User: How can a nanobody grip a surface that mixes greasy side chains with histidines and charged groups? The target is a DUF1654 domain-containing protein from Pseudomonas.

Target: MEAHSLDRQSAKTYAALTRRIHAAVHSRLAQAEHQVIIRREPHESQSDWDRLIEEIRDAEVVTITPRPDGSAHLAWYVENEL

Starting nanobody: EVQLVESGGGVVQPGGSLRLSCVASRIPSIFLMEAWYRQTPGNQRDWLATIDYYGVINYADSVKGRFTVSRDNAKNTVYLQMNSLRPEDTALYYCRDEVLRYWGQGTLVTVSS

Model: It must cover the hydrophobic parts without stranding polar groups away from water. Numbering is sequential along each chain. All structures and binding effects here are computed and would need experiments to confirm them.

User: The starting nanobody is our reference. Its I30, in CDR1, touches target T18, I21, H22, L52 and I56. What does I to L at position 30 do?

Model: It is predicted to be neutral, so the reference stays. Leucine keeps those contacts and adds a backbone hydrogen bond to target H26. Either isomer seems to fit.

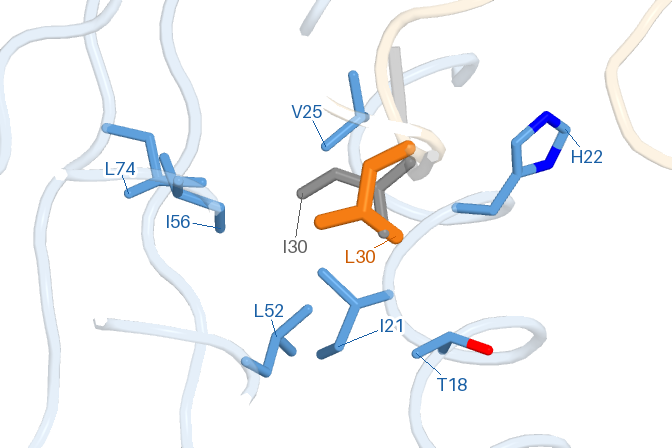
I to L at position 30 near target I21 and L52, with the old side chain gray, the new orange and target residues blue. Here and below, any dashes link polar atoms that lie close in one sampled model; some don't hold up in repeat predictions, and the text doesn't count them.

User: What about P to G at position 28 with F to I at 31? These CDR1 residues contact target A59 and V25/V62/W76, respectively.

Model: Binding is predicted to weaken sharply, and no reliable pose emerges. Glycine may loosen the loop, or isoleucine may fit poorly.

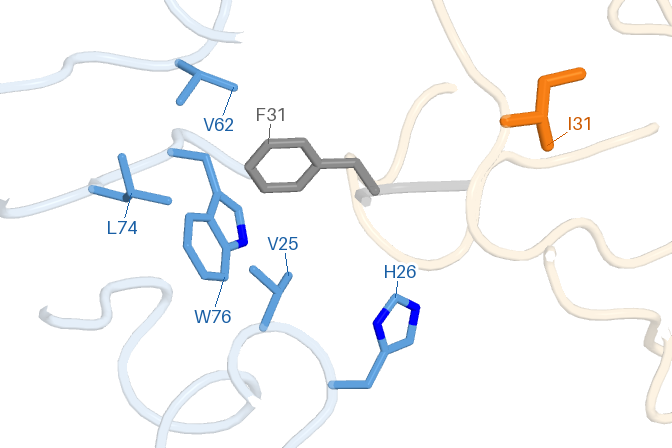
F to I at position 31, overlaid on the earlier pose, near target V25 and W76.

User: Next come Y to F at position 54 and R to H at 101. In CDR2, Y54 touches target R19 and H22, hydrogen-bonding to the R19 backbone. In CDR3, R101 touches target V78.

Model: The predicted effect is neutral, and neither is kept. F54 loses the hydrogen bond but adds target T18, while H101 still meets V78. Preserved packing may suffice here.

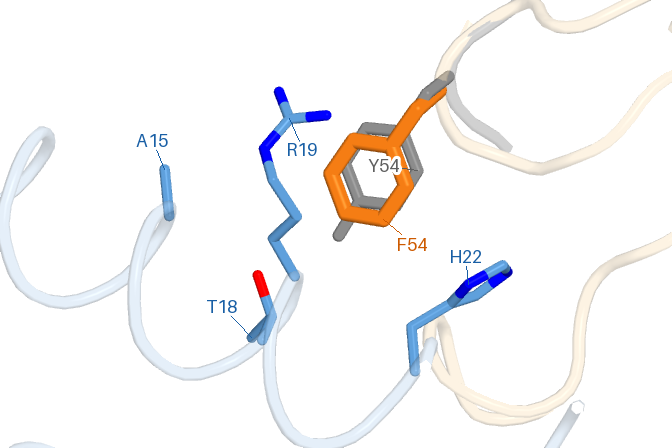
Y to F at position 54 beside target R19 and H22.

User: And I to R at position 30, amid the target's helices, with L to F at 100, which rests on target V61 and W76?

Model: This pair is predicted to be deleterious and has no dependable pose. Burying a charge or crowding in a ring could each be responsible.

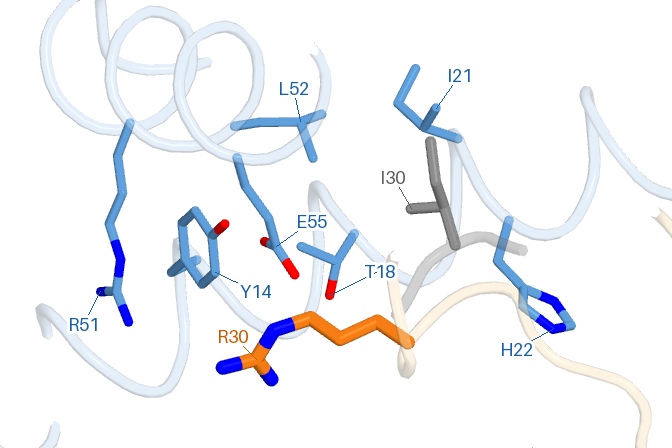
I to R at position 30, overlaid on the earlier pose, near target I21 and L52.

User: Suppose Y to N at position 54, beside target R19, accompanies V to R at 99. V99 touches target H26, Q31 and W76, bonding to W76 through its backbone.

Model: Weaker binding is predicted. N54 makes no lasting contact, and R99 hydrogen-bonds to H26 but leaves W76. The new bond probably cannot repay the lost packing.

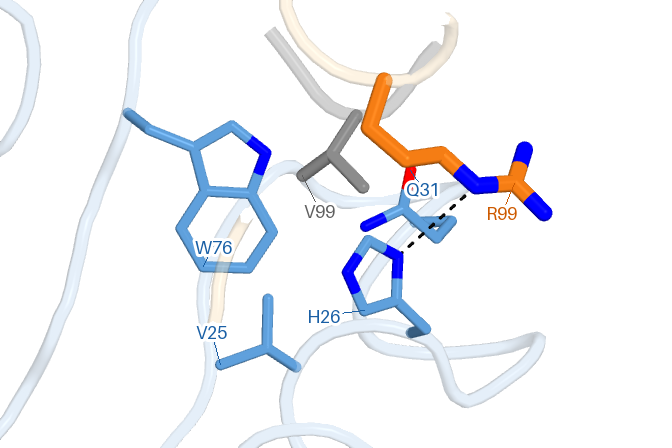
V to R at position 99 near target H26 and W76.

User: How about M to K at position 33, the CDR1 residue against target H26?

Model: That is predicted to strengthen binding and becomes the reference. Lysine still lies against H26, and nanobody V99 loses target Q31. The contacts do not explain the gain.

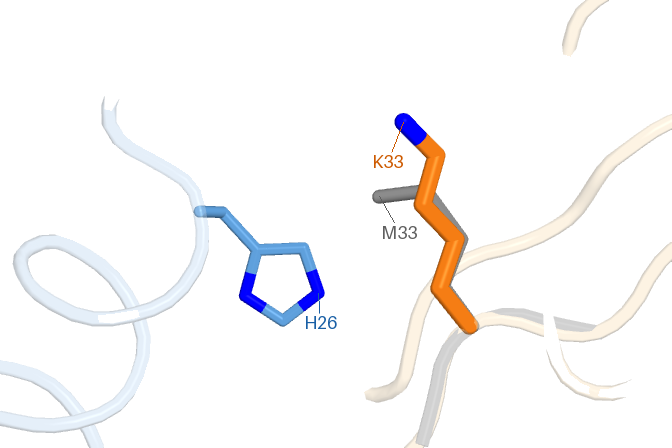
M to K at position 33 beside target H26.

User: What of P to E at position 28 and L to N at 32? Proline contacts target A59, while leucine only grazes target H22 and H26.

Model: They are predicted to be strongly deleterious, leaving the pose uncertain. Losing proline's rigidity is one possible cause.

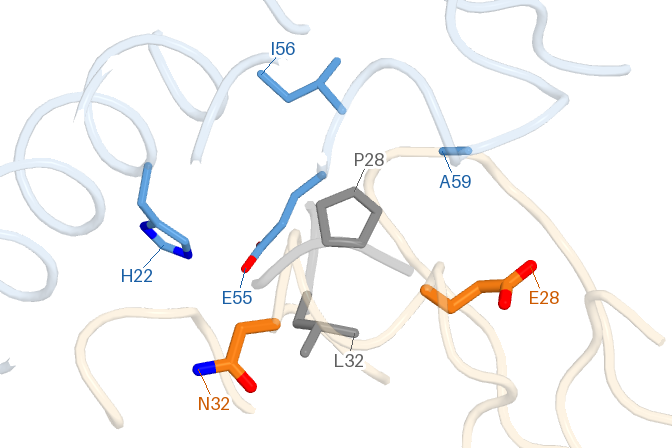
P to E at position 28 and L to N at 32, overlaid on the earlier pose, near target H22 and A59.

User: Consider L to V at position 100, against target V61 and W76, with Y to F at 102, which has no stable contact.

Model: The round is predicted to weaken binding. V100 keeps both partners and F102 still has none. Shorter valine may fill the space less well.

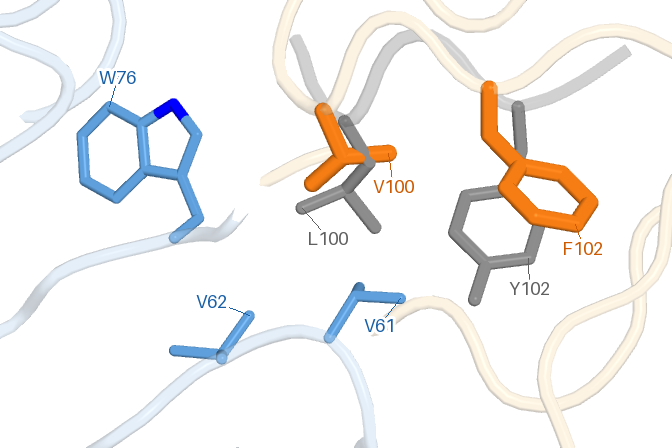
L to V at position 100 and Y to F at 102, with target V61 and W76.

User: What if L to I at position 100, on that same patch, joins Y to S at 53, which brushes target H22?

Model: Again the prediction is deleterious. I100 keeps its partners and S53 hydrogen-bonds to H22, but nanobody D52 leaves H22 and Y54 loses its hydrogen bond. CDR2 may shift, or isoleucine's shape may matter.

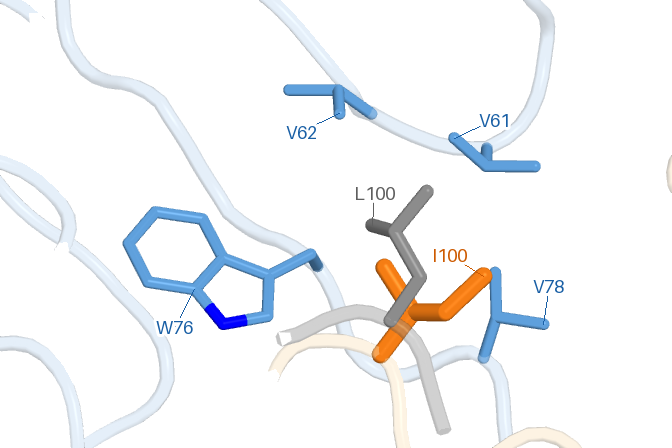
L to I at position 100 near target V61 and W76.

User: Now F to L at position 31, against target V25, V62 and W76, plus Y to V at the unengaged position 102?

Model: Binding is predicted to stay about level, so the reference stands. L31 retains only V62 but gains a backbone hydrogen bond to target H26, perhaps an even trade. V102 skims target E79.

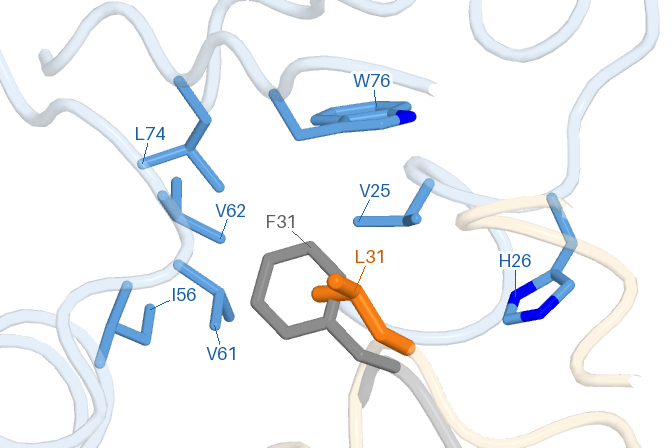
F to L at position 31 near target H26 and V62.

User: Take P to L at position 28, beside target A59, with R to N at 96, a CDR3 residue salt-bridged to target E81.

Model: A large weakening is predicted, with no trustworthy pose. Removing the salt bridge could hurt, as could losing proline.

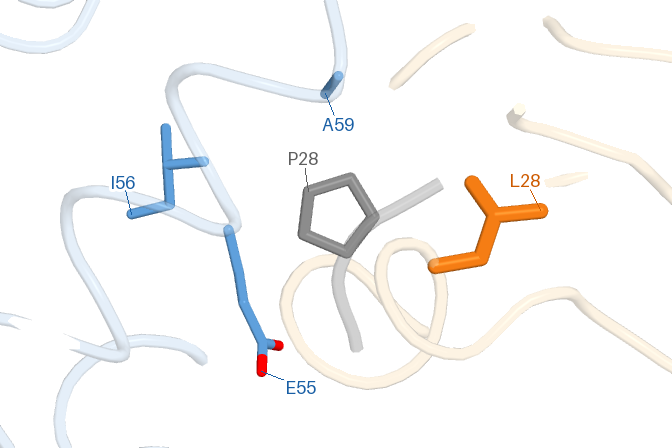
P to L at position 28, overlaid on the earlier pose, near target A59.

User: And S to Q at position 29 with R to G at 101? S29 barely reaches target T18 and H22. R101 touches target V78 and now salt-bridges E81.

Model: Together they are predicted to be beneficial and become the reference. Q29 hydrogen-bonds to T18, G101 hardly touches V78, and nanobody W103 meets target L82. Glutamine's reach or glycine's flexibility may outweigh the lost salt bridge.

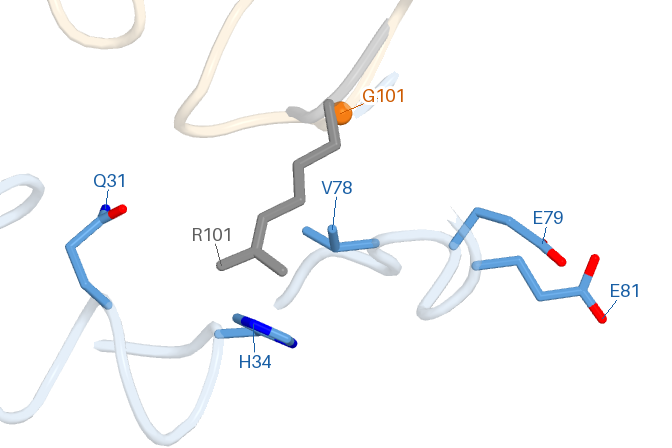
R to G at position 101 near target V78 and E81.

User: What about F to Y at position 31, currently touching target V25, I56 and V62, with L to I at 100, on target V61 and W76?

Model: Predicted binding weakens greatly. Y31 swaps I56 for W76, while I100 loses its packing but makes a backbone bond with target E79. A buried hydroxyl or the lost packing could explain it.

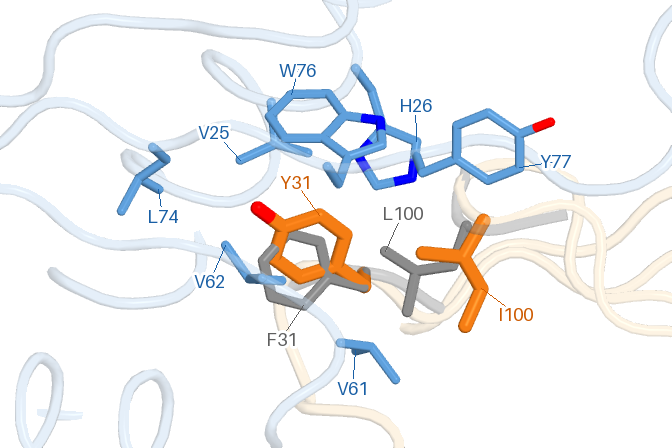
F to Y at position 31 and L to I at 100 near target V62 and W76.

User: How does I to L at position 30, between the target's helices, fare with K to S at 33, against target H26?

Model: The combination is predicted to be highly deleterious. L30 keeps its contacts, S33 scarcely reaches H26, and nanobody Q29 loses its hydrogen bond. Since L30 alone is neutral in the starting design, suspicion falls on the short serine.

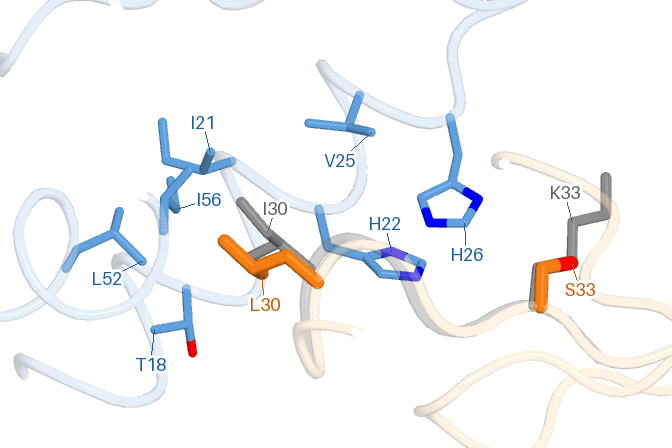
I to L at position 30 and K to S at 33 near target I21 and H26.

User: Then Q to V at position 29 and Y to F at 54, which hydrogen-bond to target T18 and R19, respectively?

Model: They are predicted to weaken binding severely, with no settled pose. F54 is tolerated in an earlier pairing, so valine, or losing both bonds together, is the likelier cause.

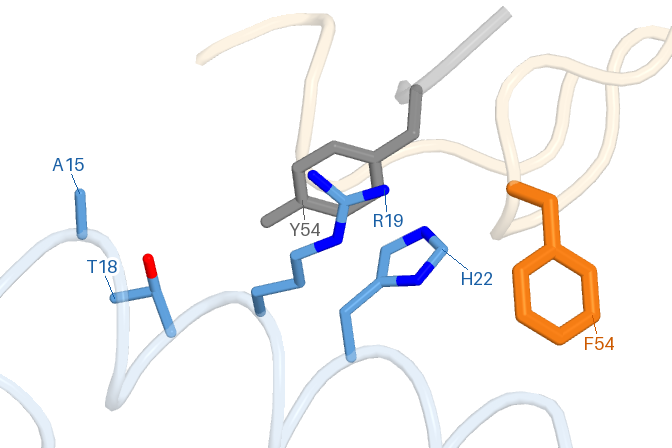
Y to F at position 54, overlaid on the earlier pose, near target R19.

User: What happens with F to L at position 31, on target V25, I56 and V62, and L to Q at 32, grazing target H22 and H26?

Model: Binding is predicted to strengthen, and both enter the reference. L31 keeps V25 and V62, and new backbone hydrogen bonds join L31 to H26 and Q32 to H22. The loop may sit better along the helix, though neither replacement earns sole credit.

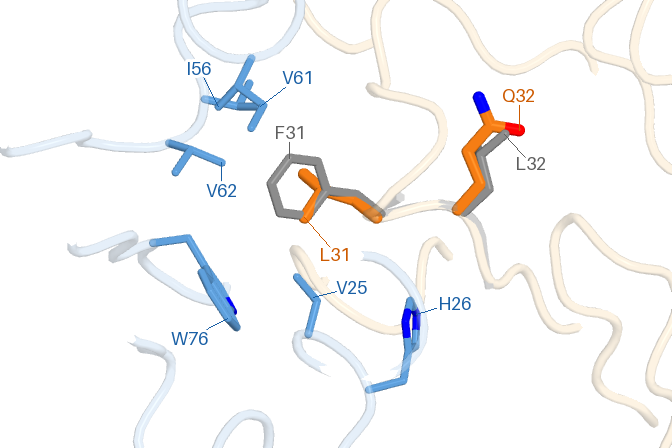
F to L at position 31 and L to Q at 32 near target V25 and H26.

User: And Y to F at position 54, against target R19 and H22, with V to L at 99, against target H26 and W76?

Model: The predicted effect is deleterious. F54 adds target T18 and L99 adds V25, but nanobody Q29 and F54 lack their hydrogen bonds, and L31 leaves V62. The larger leucine may displace CDR1.

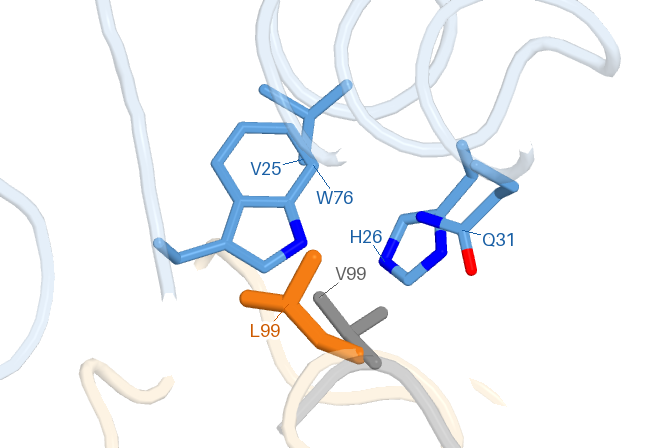
V to L at position 99 near target V25 and W76.

User: What about L to K at position 31, on target V25 and V62, with Y to H at 54, against target R19 and H22?

Model: Much weaker binding is predicted, without a credible pose. Lysine's charge probably suits those valines poorly, though histidine may contribute.

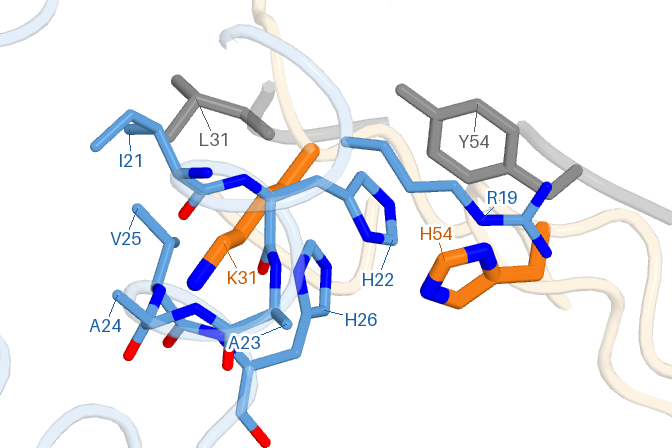
L to K at position 31 and Y to H at 54, overlaid on the earlier pose, near target R19 and V25.

User: Which design is best overall, and what does this target want?

Model: The best carries Q29, L31, Q32, K33 and G101. It has a confidently modelled interface and is predicted to bind far more strongly than the start.

Final nanobody: EVQLVESGGGVVQPGGSLRLSCVASRIPQILQKEAWYRQTPGNQRDWLATIDYYGVINYADSVKGRFTVSRDNAKNTVYLQMNSLRPEDTALYYCRDEVLGYWGQGTLVTVSS

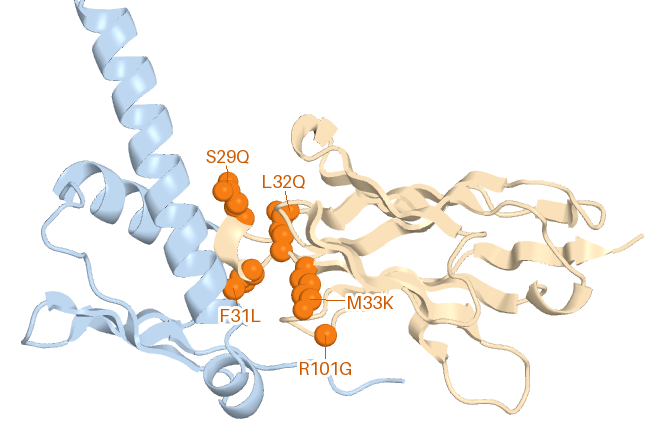
The final complex, with the target pale blue, the nanobody pale orange and changed side chains as orange spheres.

The predictions favor hydrophobic nanobody residues at 30 and 31, against target I21, I56, V25 and V62, with V99 and L100 covering target W76. Around these, they favor Q29 bonding to target T18, Q32 at H22, a long lysine at 33 against H26, and tyrosine at 54 against R19. Position 101 needs no side chain.

They disfavor charges at 30, 31 or 99, replacing P28 or L100, and shortening 33 or 54. Those warnings all come from paired replacements, so individual blame remains uncertain.